Student: The target is an anti-sigma factor antagonist from Bacillota, possibly a single domain of it: MENGANYKVRGTVLYALMPKEVDHHSSQEMKLGIAEARGKRKVTRLVFDFSKTDFMDSSGIGMILGRYKEMAAVGGEVFVKDASPRVKKILEMSGIYRIVQSWDGQNEERGR

The starting binder is a nanobody, numbered sequentially along its chain: EVQLVESGGGLVQAGGSLRLSCVASGINISNRLTAWYRQPPGNERDWVATIVSDFTLYADSVKGRFTVSRDNAKNTLYLQMNSLEPEDTATYYCWDARRFIWGQGTLVTVSS

In silico complex, binder last:
């Protein structure tokens, strides 16, 4: 992995692979990991990849909102990718989709 | 037993104000993701506002008019509604993300 087990940068896009359970502990770890990755490279788009995530609590929503404010301050954007129905429900019910987008550029970029 | 109980609804003239309360019991809502929704007569439940930690989010239709807040000592979530419009007529519900539970609702009617 070019940027460690949970984080990958392609150009100016930072992909954060979320853990199986997004709770208070893992949210604090991800906050630090994202900050470290952003410190090493210019990042204009942050993608939260939920492909491996079974569960997320309110700590995860708070972590995402904090990163949204940080990215917005520098003109960046935040996306969500591959959320399961369960994770999608908390994202929808929290209203967070009003400020972040689904990562659908992958559908238009078949080769990557 | 976990419960959310909304109150403070009633009949108000357009341009008026109301303050809704959501009292939680059996669960501590400090720093948790909680939200207000509303269901206009004959329509689906629509998201209104969310609070988690220090972050608040609002639907575009209520920005600048509604304020969500929390009193941790009373374990109570509030929705201050100003400059009410007839389109704000709905049953208002609070929702807790951790338990995925709703209150029973409080009816707000805004007359023209």
């Amino acid at each position: 992995m070019e940027n460690g087990a949970n984080y990958k940068v392609r150009g100016t896009v930072l992909y954060a692979l979320m853990p199986k359970e997004v709770d208070h502990h893992s949210s604090q770890e991800m906050k630090l990991g994202i900050a470290e990755a952003r410190g090493k490279r210019k990042v204009t788009r942050l993608v939260f990849d939920f492909s491996k995530t079974d569960f997320m609590d309110s700590s995860g929503i708070g972590m995402i909102l904090g990163r949204y404010k940080e990215m917005a301050a520098v003109g960046g954007e935040v996306f969500v990718k591959d959320a399961s129905p369960r994770v999608k429900k908390i994202l929808e019910m929290s209203g967070i989709y009003r400020i972040v987008q689904s990562w659908d550029g992958q559908n238009e970029e078949r080769g990557r | 037993e976990v419960q959310l109980v909304e109150s403070g609804g009633g009949l108000v003239q357009a341009g008026g104000s109301l303050r809704l309360s959501c009292v939680a019991s059996g669960i501590n809502i400090s720093n948790r993701l909680t939200a207000w929704y509303r269901q206009p007569p004959g329509n689906e439940r629509d998201w209104v506002a969310t609070i988690v930690s220090d972050f608040t989010l609002y639907a575009d239709s209520v920005k600048g008019r509604f304020t969500v807040s929390r009193d941790n000592a009373k374990n109570t979530l509030y929705l201050q509604m100003n400059s009410l419009e007839p389109e704000d007529t709905a049953t208002y519900y609070c929702w807790d993300a951790r338990r995925f539970i709703w209150g029973q609702g409080t009816l707000v009617t805004v007359s023209s």

Tutor: Every structure and effect here is a model's prediction, plausible but not verified by measurement.

Student: What does Leu57Pro do in the binder's CDR2?

Tutor: Leu57 rests against the target's Leu65 and Ile99. The predicted effect is negative compared with the starting design, which remains the reference. The candidate has no reliable placement on the target. Proline probably gives up leucine's hydrophobic reach and constrains the backbone too.

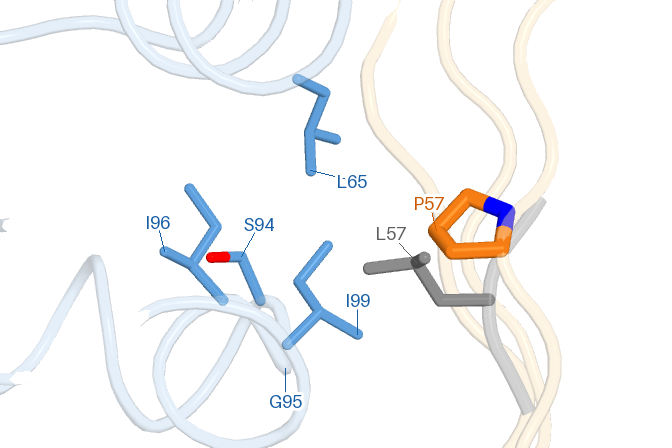
Leu57Pro near the target's Leu65 and Ile99, with the old side chain gray, the new one orange and target residues blue. Here and below, any dashes link polar atoms that lie close in one sampled model; the description keeps to bonds found in a majority of the models.

Student: And Ser53Glu, also in CDR2?

Tutor: Ser53 has no consistent contact with the target. Here the predicted effect is positive, and this candidate becomes the reference. Glu53 grazes the target's Lys31, Ser59 and Gly62, while the binder's Leu33 gains contact with target Ile90. Attraction to the lysine may help, though such light contacts make that uncertain.

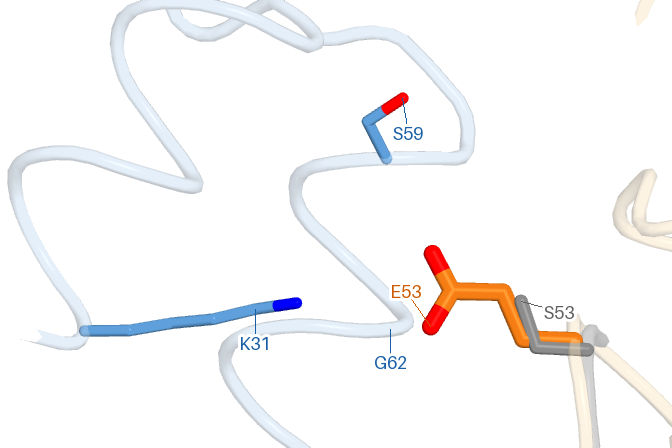
Ser53Glu with the target's Lys31, Ser59 and Gly62.

Student: With Glu53 in place, what about Leu57Glu?

Tutor: This replaces the leucine lying on the target's Leu65 and Ile99, and the predicted effect is strongly negative. No convincing complex emerges. Burying a carboxylate against two hydrocarbon side chains would cost it its water with nothing in return.

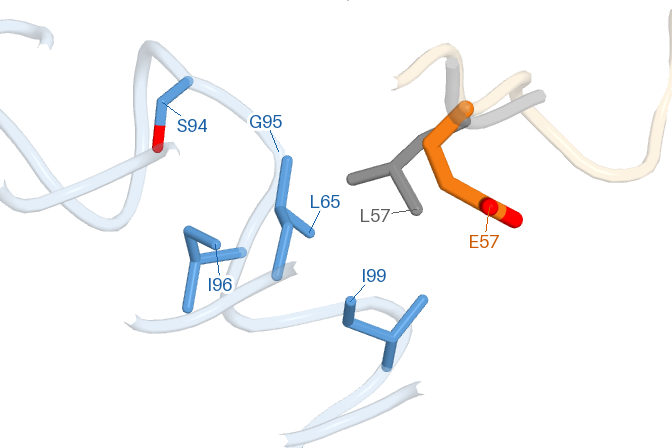
Leu57Glu beside the target's Leu65, Ile96 and Ile99.

Student: Does an uncharged residue differ, as in Leu57Ser?

Tutor: The same contacts with target Leu65 and Ile99 are at stake. Again the predicted effect is strongly negative, and the binder's position is uncertain. Serine is probably too short and polar to cover that patch.

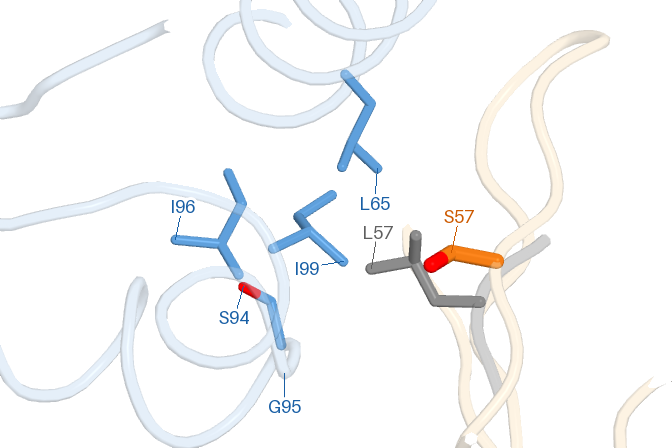
Leu57Ser with the target's Leu65 and Ile99.

Student: How about Leu57Met?

Tutor: It swaps the branched side chain on target Leu65 and Ile99 for a flexible one. The predicted effect is negative, so leucine stays. Met57 keeps both partners and adds the target's Gly95 and Ile96. The binder's Phe100 picks up target Ile90 while its Leu33 loses it. Touching more residues need not mean fitting better, and leucine's shape seems to matter alongside its hydrophobicity.

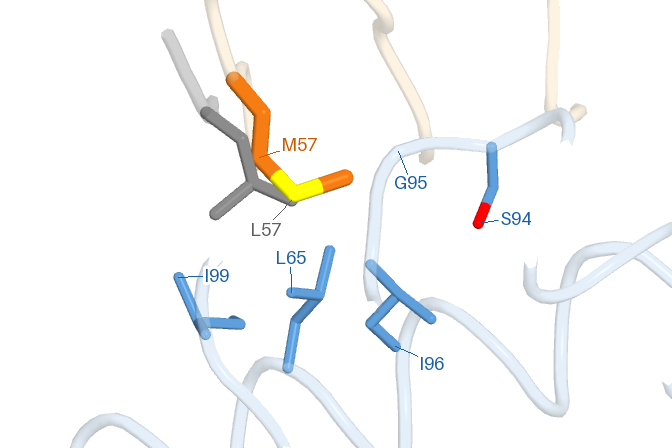
Leu57Met among the target's Leu65, Gly95, Ile96 and Ile99.

Student: What happens with Thr50Val in CDR2?

Tutor: Thr50 hydrogen-bonds to the backbone of the target's Ser94. The substitution has a large negative predicted effect. Val50 only brushes Ser94, and the binder's Leu33 loses target Ile90. Valine is almost threonine's shape with a methyl in place of the hydroxyl, so the missing hydrogen bond is the likely cause.

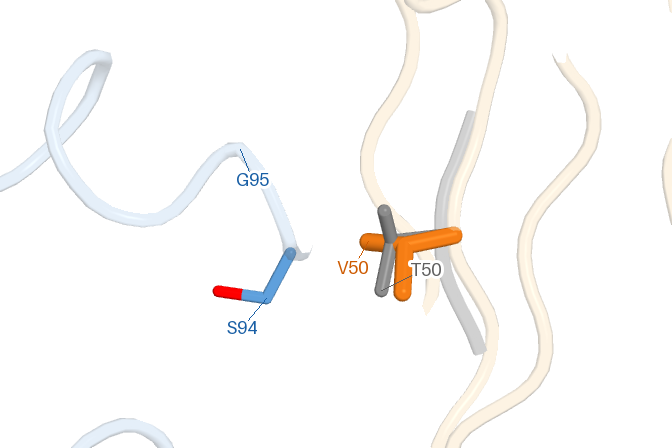
Thr50Val next to the target's Ser94 and Gly95.

Student: Arginine can donate hydrogen bonds. What about Thr50Arg?

Tutor: It would have to stand in for threonine's bond to the target's Ser94 backbone. The predicted effect is strongly negative, with no dependable binding arrangement. Arginine is probably far too long to offer a donor at the same spot.

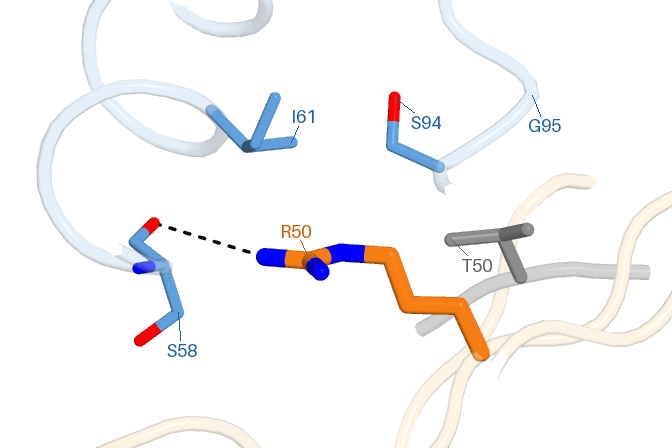
Thr50Arg with the target's Ser58, Ile61, Ser94 and Gly95.

Student: And Thr50Pro?

Tutor: This also removes the threonine bonded to target Ser94. Its predicted effect is heavily negative, and the model cannot place the binder with confidence. Proline has no hydrogen-bond donor and may distort the strand leading into CDR2.

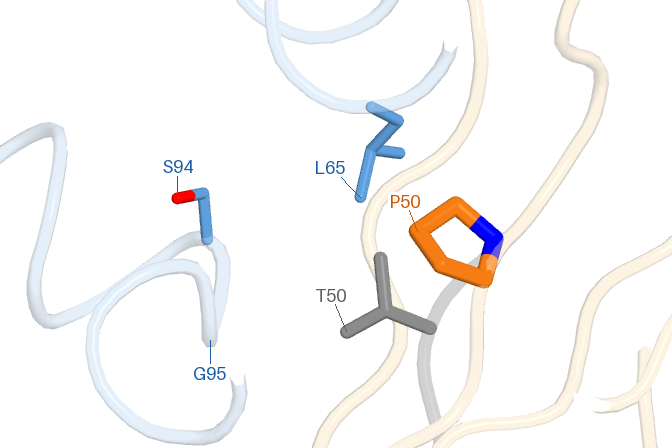
Thr50Pro near the target's Leu65, Ser94 and Gly95.

Student: What does Leu33Tyr do in CDR1?

Tutor: In the reference, Leu33 nestles among the target's Ser58, Ile61, Ile90 and Ser94. Tyrosine brings a strongly negative predicted effect, leaving no well-defined complex. With so many neighbors, there is probably little room for a rigid ring and its hydroxyl.

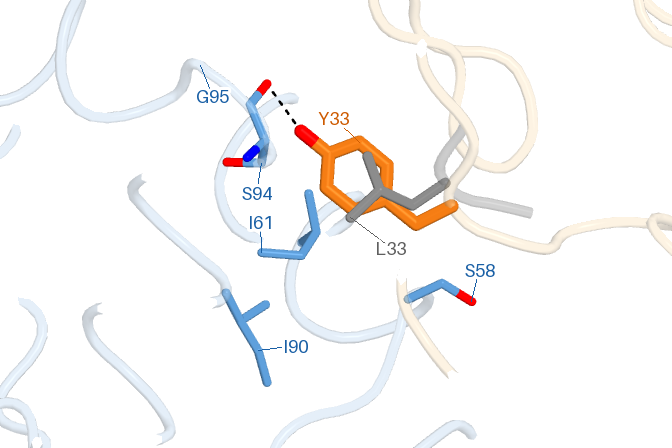
Leu33Tyr among the target's Ser58, Ile61, Ile90 and Ser94.

Student: Back in CDR2, how does Val52Glu fare?

Tutor: Val52 lies against the target's Ser58 and Gly62. The predicted effect is strongly negative, and the docking becomes unreliable. Glycine lets a partner come close to the helix, which likely suits compact valine better than a longer, charged side chain.

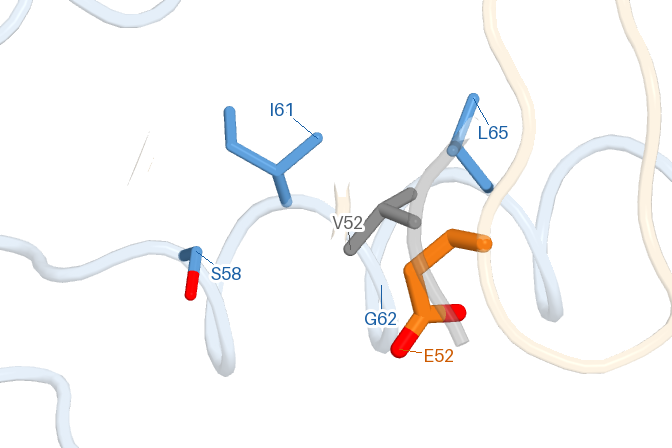
Val52Glu facing the target's Ser58, Ile61, Gly62 and Leu65.

Student: What about Ala59Gln, further along CDR2?

Tutor: Ala59 makes only glancing contact with the target's Arg98. The predicted effect is neutral, and the reference keeps alanine. Gln59 touches that arginine just as lightly, suggesting a tolerant position at the rim. The binder's Asp46 gains a salt bridge to the same arginine, without evident benefit.

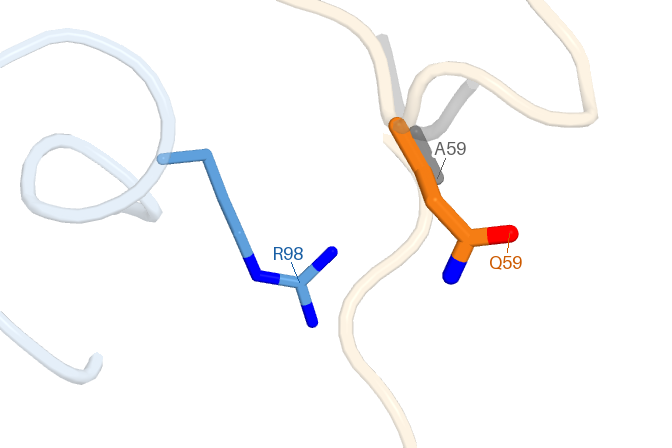
Ala59Gln beside the target's Arg98.

Student: What if the acid at binder position 53 is shortened, with Glu53Asp?

Tutor: Glu53 skims the target's Lys31, Ser59 and Gly62. Shortening it has a negative predicted effect, so glutamate is retained. Asp53 reaches only Gly62, and the binder's Leu33 loses target Ile90. The charge is unchanged, so glutamate's extra reach seems to count.

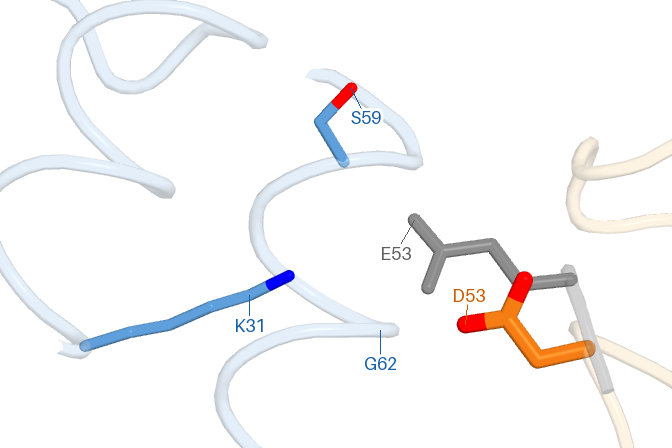
Glu53Asp with the target's Lys31, Ser59 and Gly62.

Student: And Val52Gln?

Tutor: This puts a neutral amide where valine meets target Ser58 and Gly62. The predicted effect is strongly negative, without a trustworthy pose. Since glutamate behaves alike, charge alone cannot be the explanation. Length or polarity is the likelier problem.

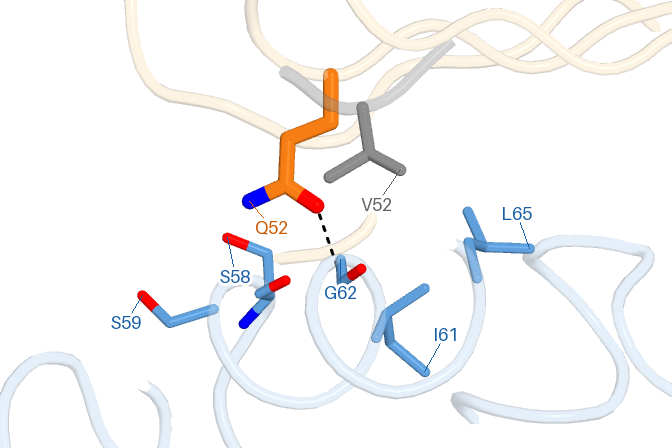
Val52Gln near the target's Ser58, Ile61 and Gly62.

Student: What does reversing a charge in CDR3 do, with Arg98Asp?

Tutor: The binder's Arg98 has no lasting contact with the target. The predicted effect is strongly positive, making this candidate the reference. Asp98 sits against the target's Ser58 and hydrogen-bonds to both its side chain and its backbone. Contact with target Ile90 passes from the binder's Leu33 to its Ala97. Ser58 lies at the start of a helix, where free backbone NH groups welcome a carboxylate. That probably outweighs repulsion from the target's nearby Asp57.

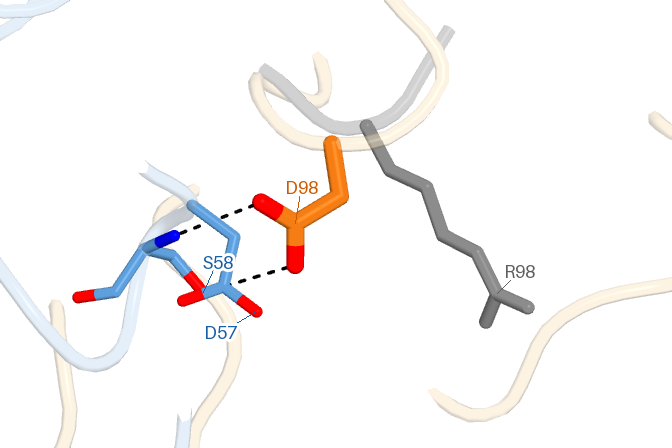
Arg98Asp beside the target's Asp57 and Ser58.

Student: Then what about Asp98Thr, which removes that like charge?

Tutor: The binder's Asp98 is close to target Asp57 and doubly bonded to target Ser58. With threonine the predicted effect is negative, so aspartate stays. Thr98 makes no persistent contact. The binder's Val52 gains contact with target Ser58 and Gly62, and its Phe100 with target Ile90, but these apparently cannot make up for the lost hydrogen bonds.

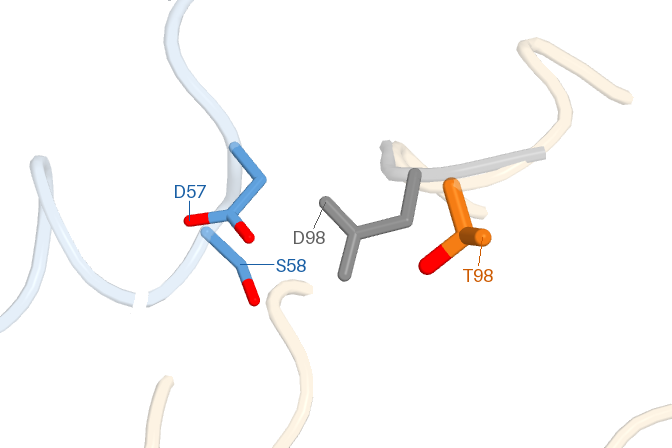
Asp98Thr with the target's Asp57 and Ser58.

Student: How does Thr50Val behave now that the reference carries Asp98?

Tutor: Thr50 still bonds to the target's Ser94 backbone. Once more the predicted effect is strongly negative. Val50 hardly meets Ser94, although the binder's Trp47, Val52 and Phe55 gain contacts with target Ser94, Gly62 and Lys69, respectively. The hydroxyl appears important in both backgrounds.

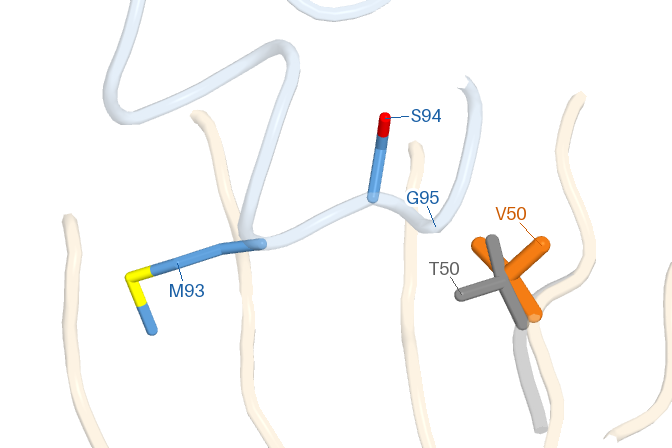
Thr50Val near the target's Met93, Ser94 and Gly95.

Student: What about Ala97Met in CDR3?

Tutor: Ala97 touches just the target's Ile90. The predicted effect is positive, and this candidate takes over as the reference. Met97 keeps Ile90 and extends to the target's Asp57, Ser58 and Ile61, while the binder's Phe55 gains target Lys69. The flexible, nonpolar chain probably fills space that alanine leaves empty.

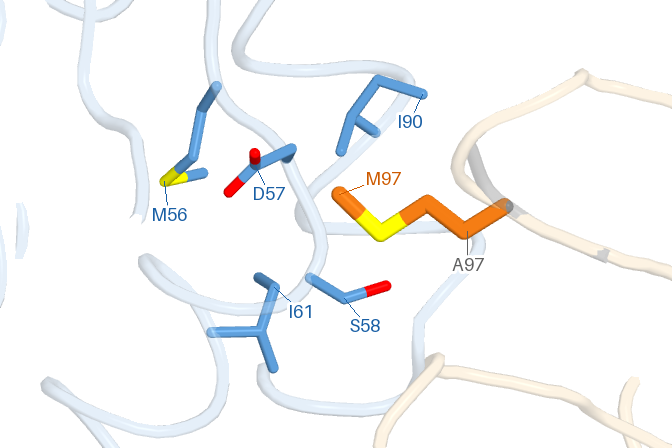
Ala97Met among the target's Asp57, Ser58, Ile61 and Ile90.

Student: Which design is best overall?

Tutor: The one carrying Ser53Glu, Arg98Asp and Ala97Met. Their combined predicted effect is strongly positive relative to the start, and the interface is modelled with confidence.

Its sequence is: EVQLVESGGGLVQAGGSLRLSCVASGINISNRLTAWYRQPPGNERDWVATIVEDFTLYADSVKGRFTVSRDNAKNTLYLQMNSLEPEDTATYYCWDMDRFIWGQGTLVTVSS

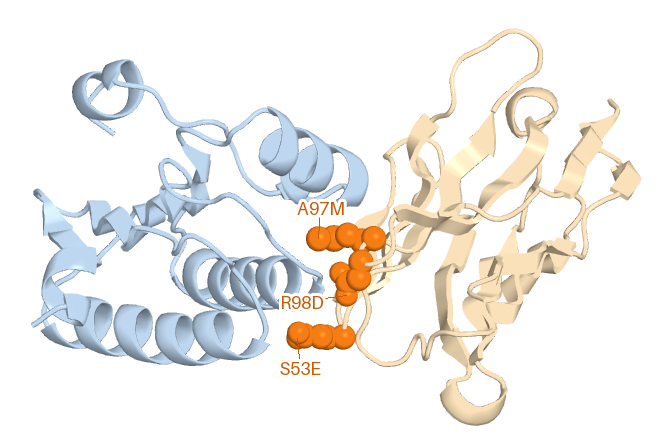
The final complex, with the target pale blue, the binder pale orange and the side chains that differ from the start as orange spheres.

Student: So what does this target want from a binder?

Tutor: The predictions favor fitted hydrophobic side chains on its helices, anchored by a few precise hydrogen bonds. On the binder, that means Leu57 against target Leu65 and Ile99, Leu33 and Met97 around target Ile61, and a compact nonpolar residue at 52. Thr50 supplies a hydroxyl to the target's Ser94 backbone, Asp98 accepts bonds from target Ser58, and glutamate is preferred to serine or aspartate at 53.

Other binder residues contribute contacts but are untested by substitution. Trp95, Phe100 and Trp102 surround target Met93, whose backbone bonds to Tyr37. Phe55 covers target Leu65, Gly66 and Lys69, while Trp47, the Tyr58 backbone and Asp60 engage target Arg98.

The predictions disfavor losing the hydroxyl at binder position 50 or the carboxylate at 98, a bulky ring at 33, long polar side chains at 52, and polar residues, proline or even methionine at 57.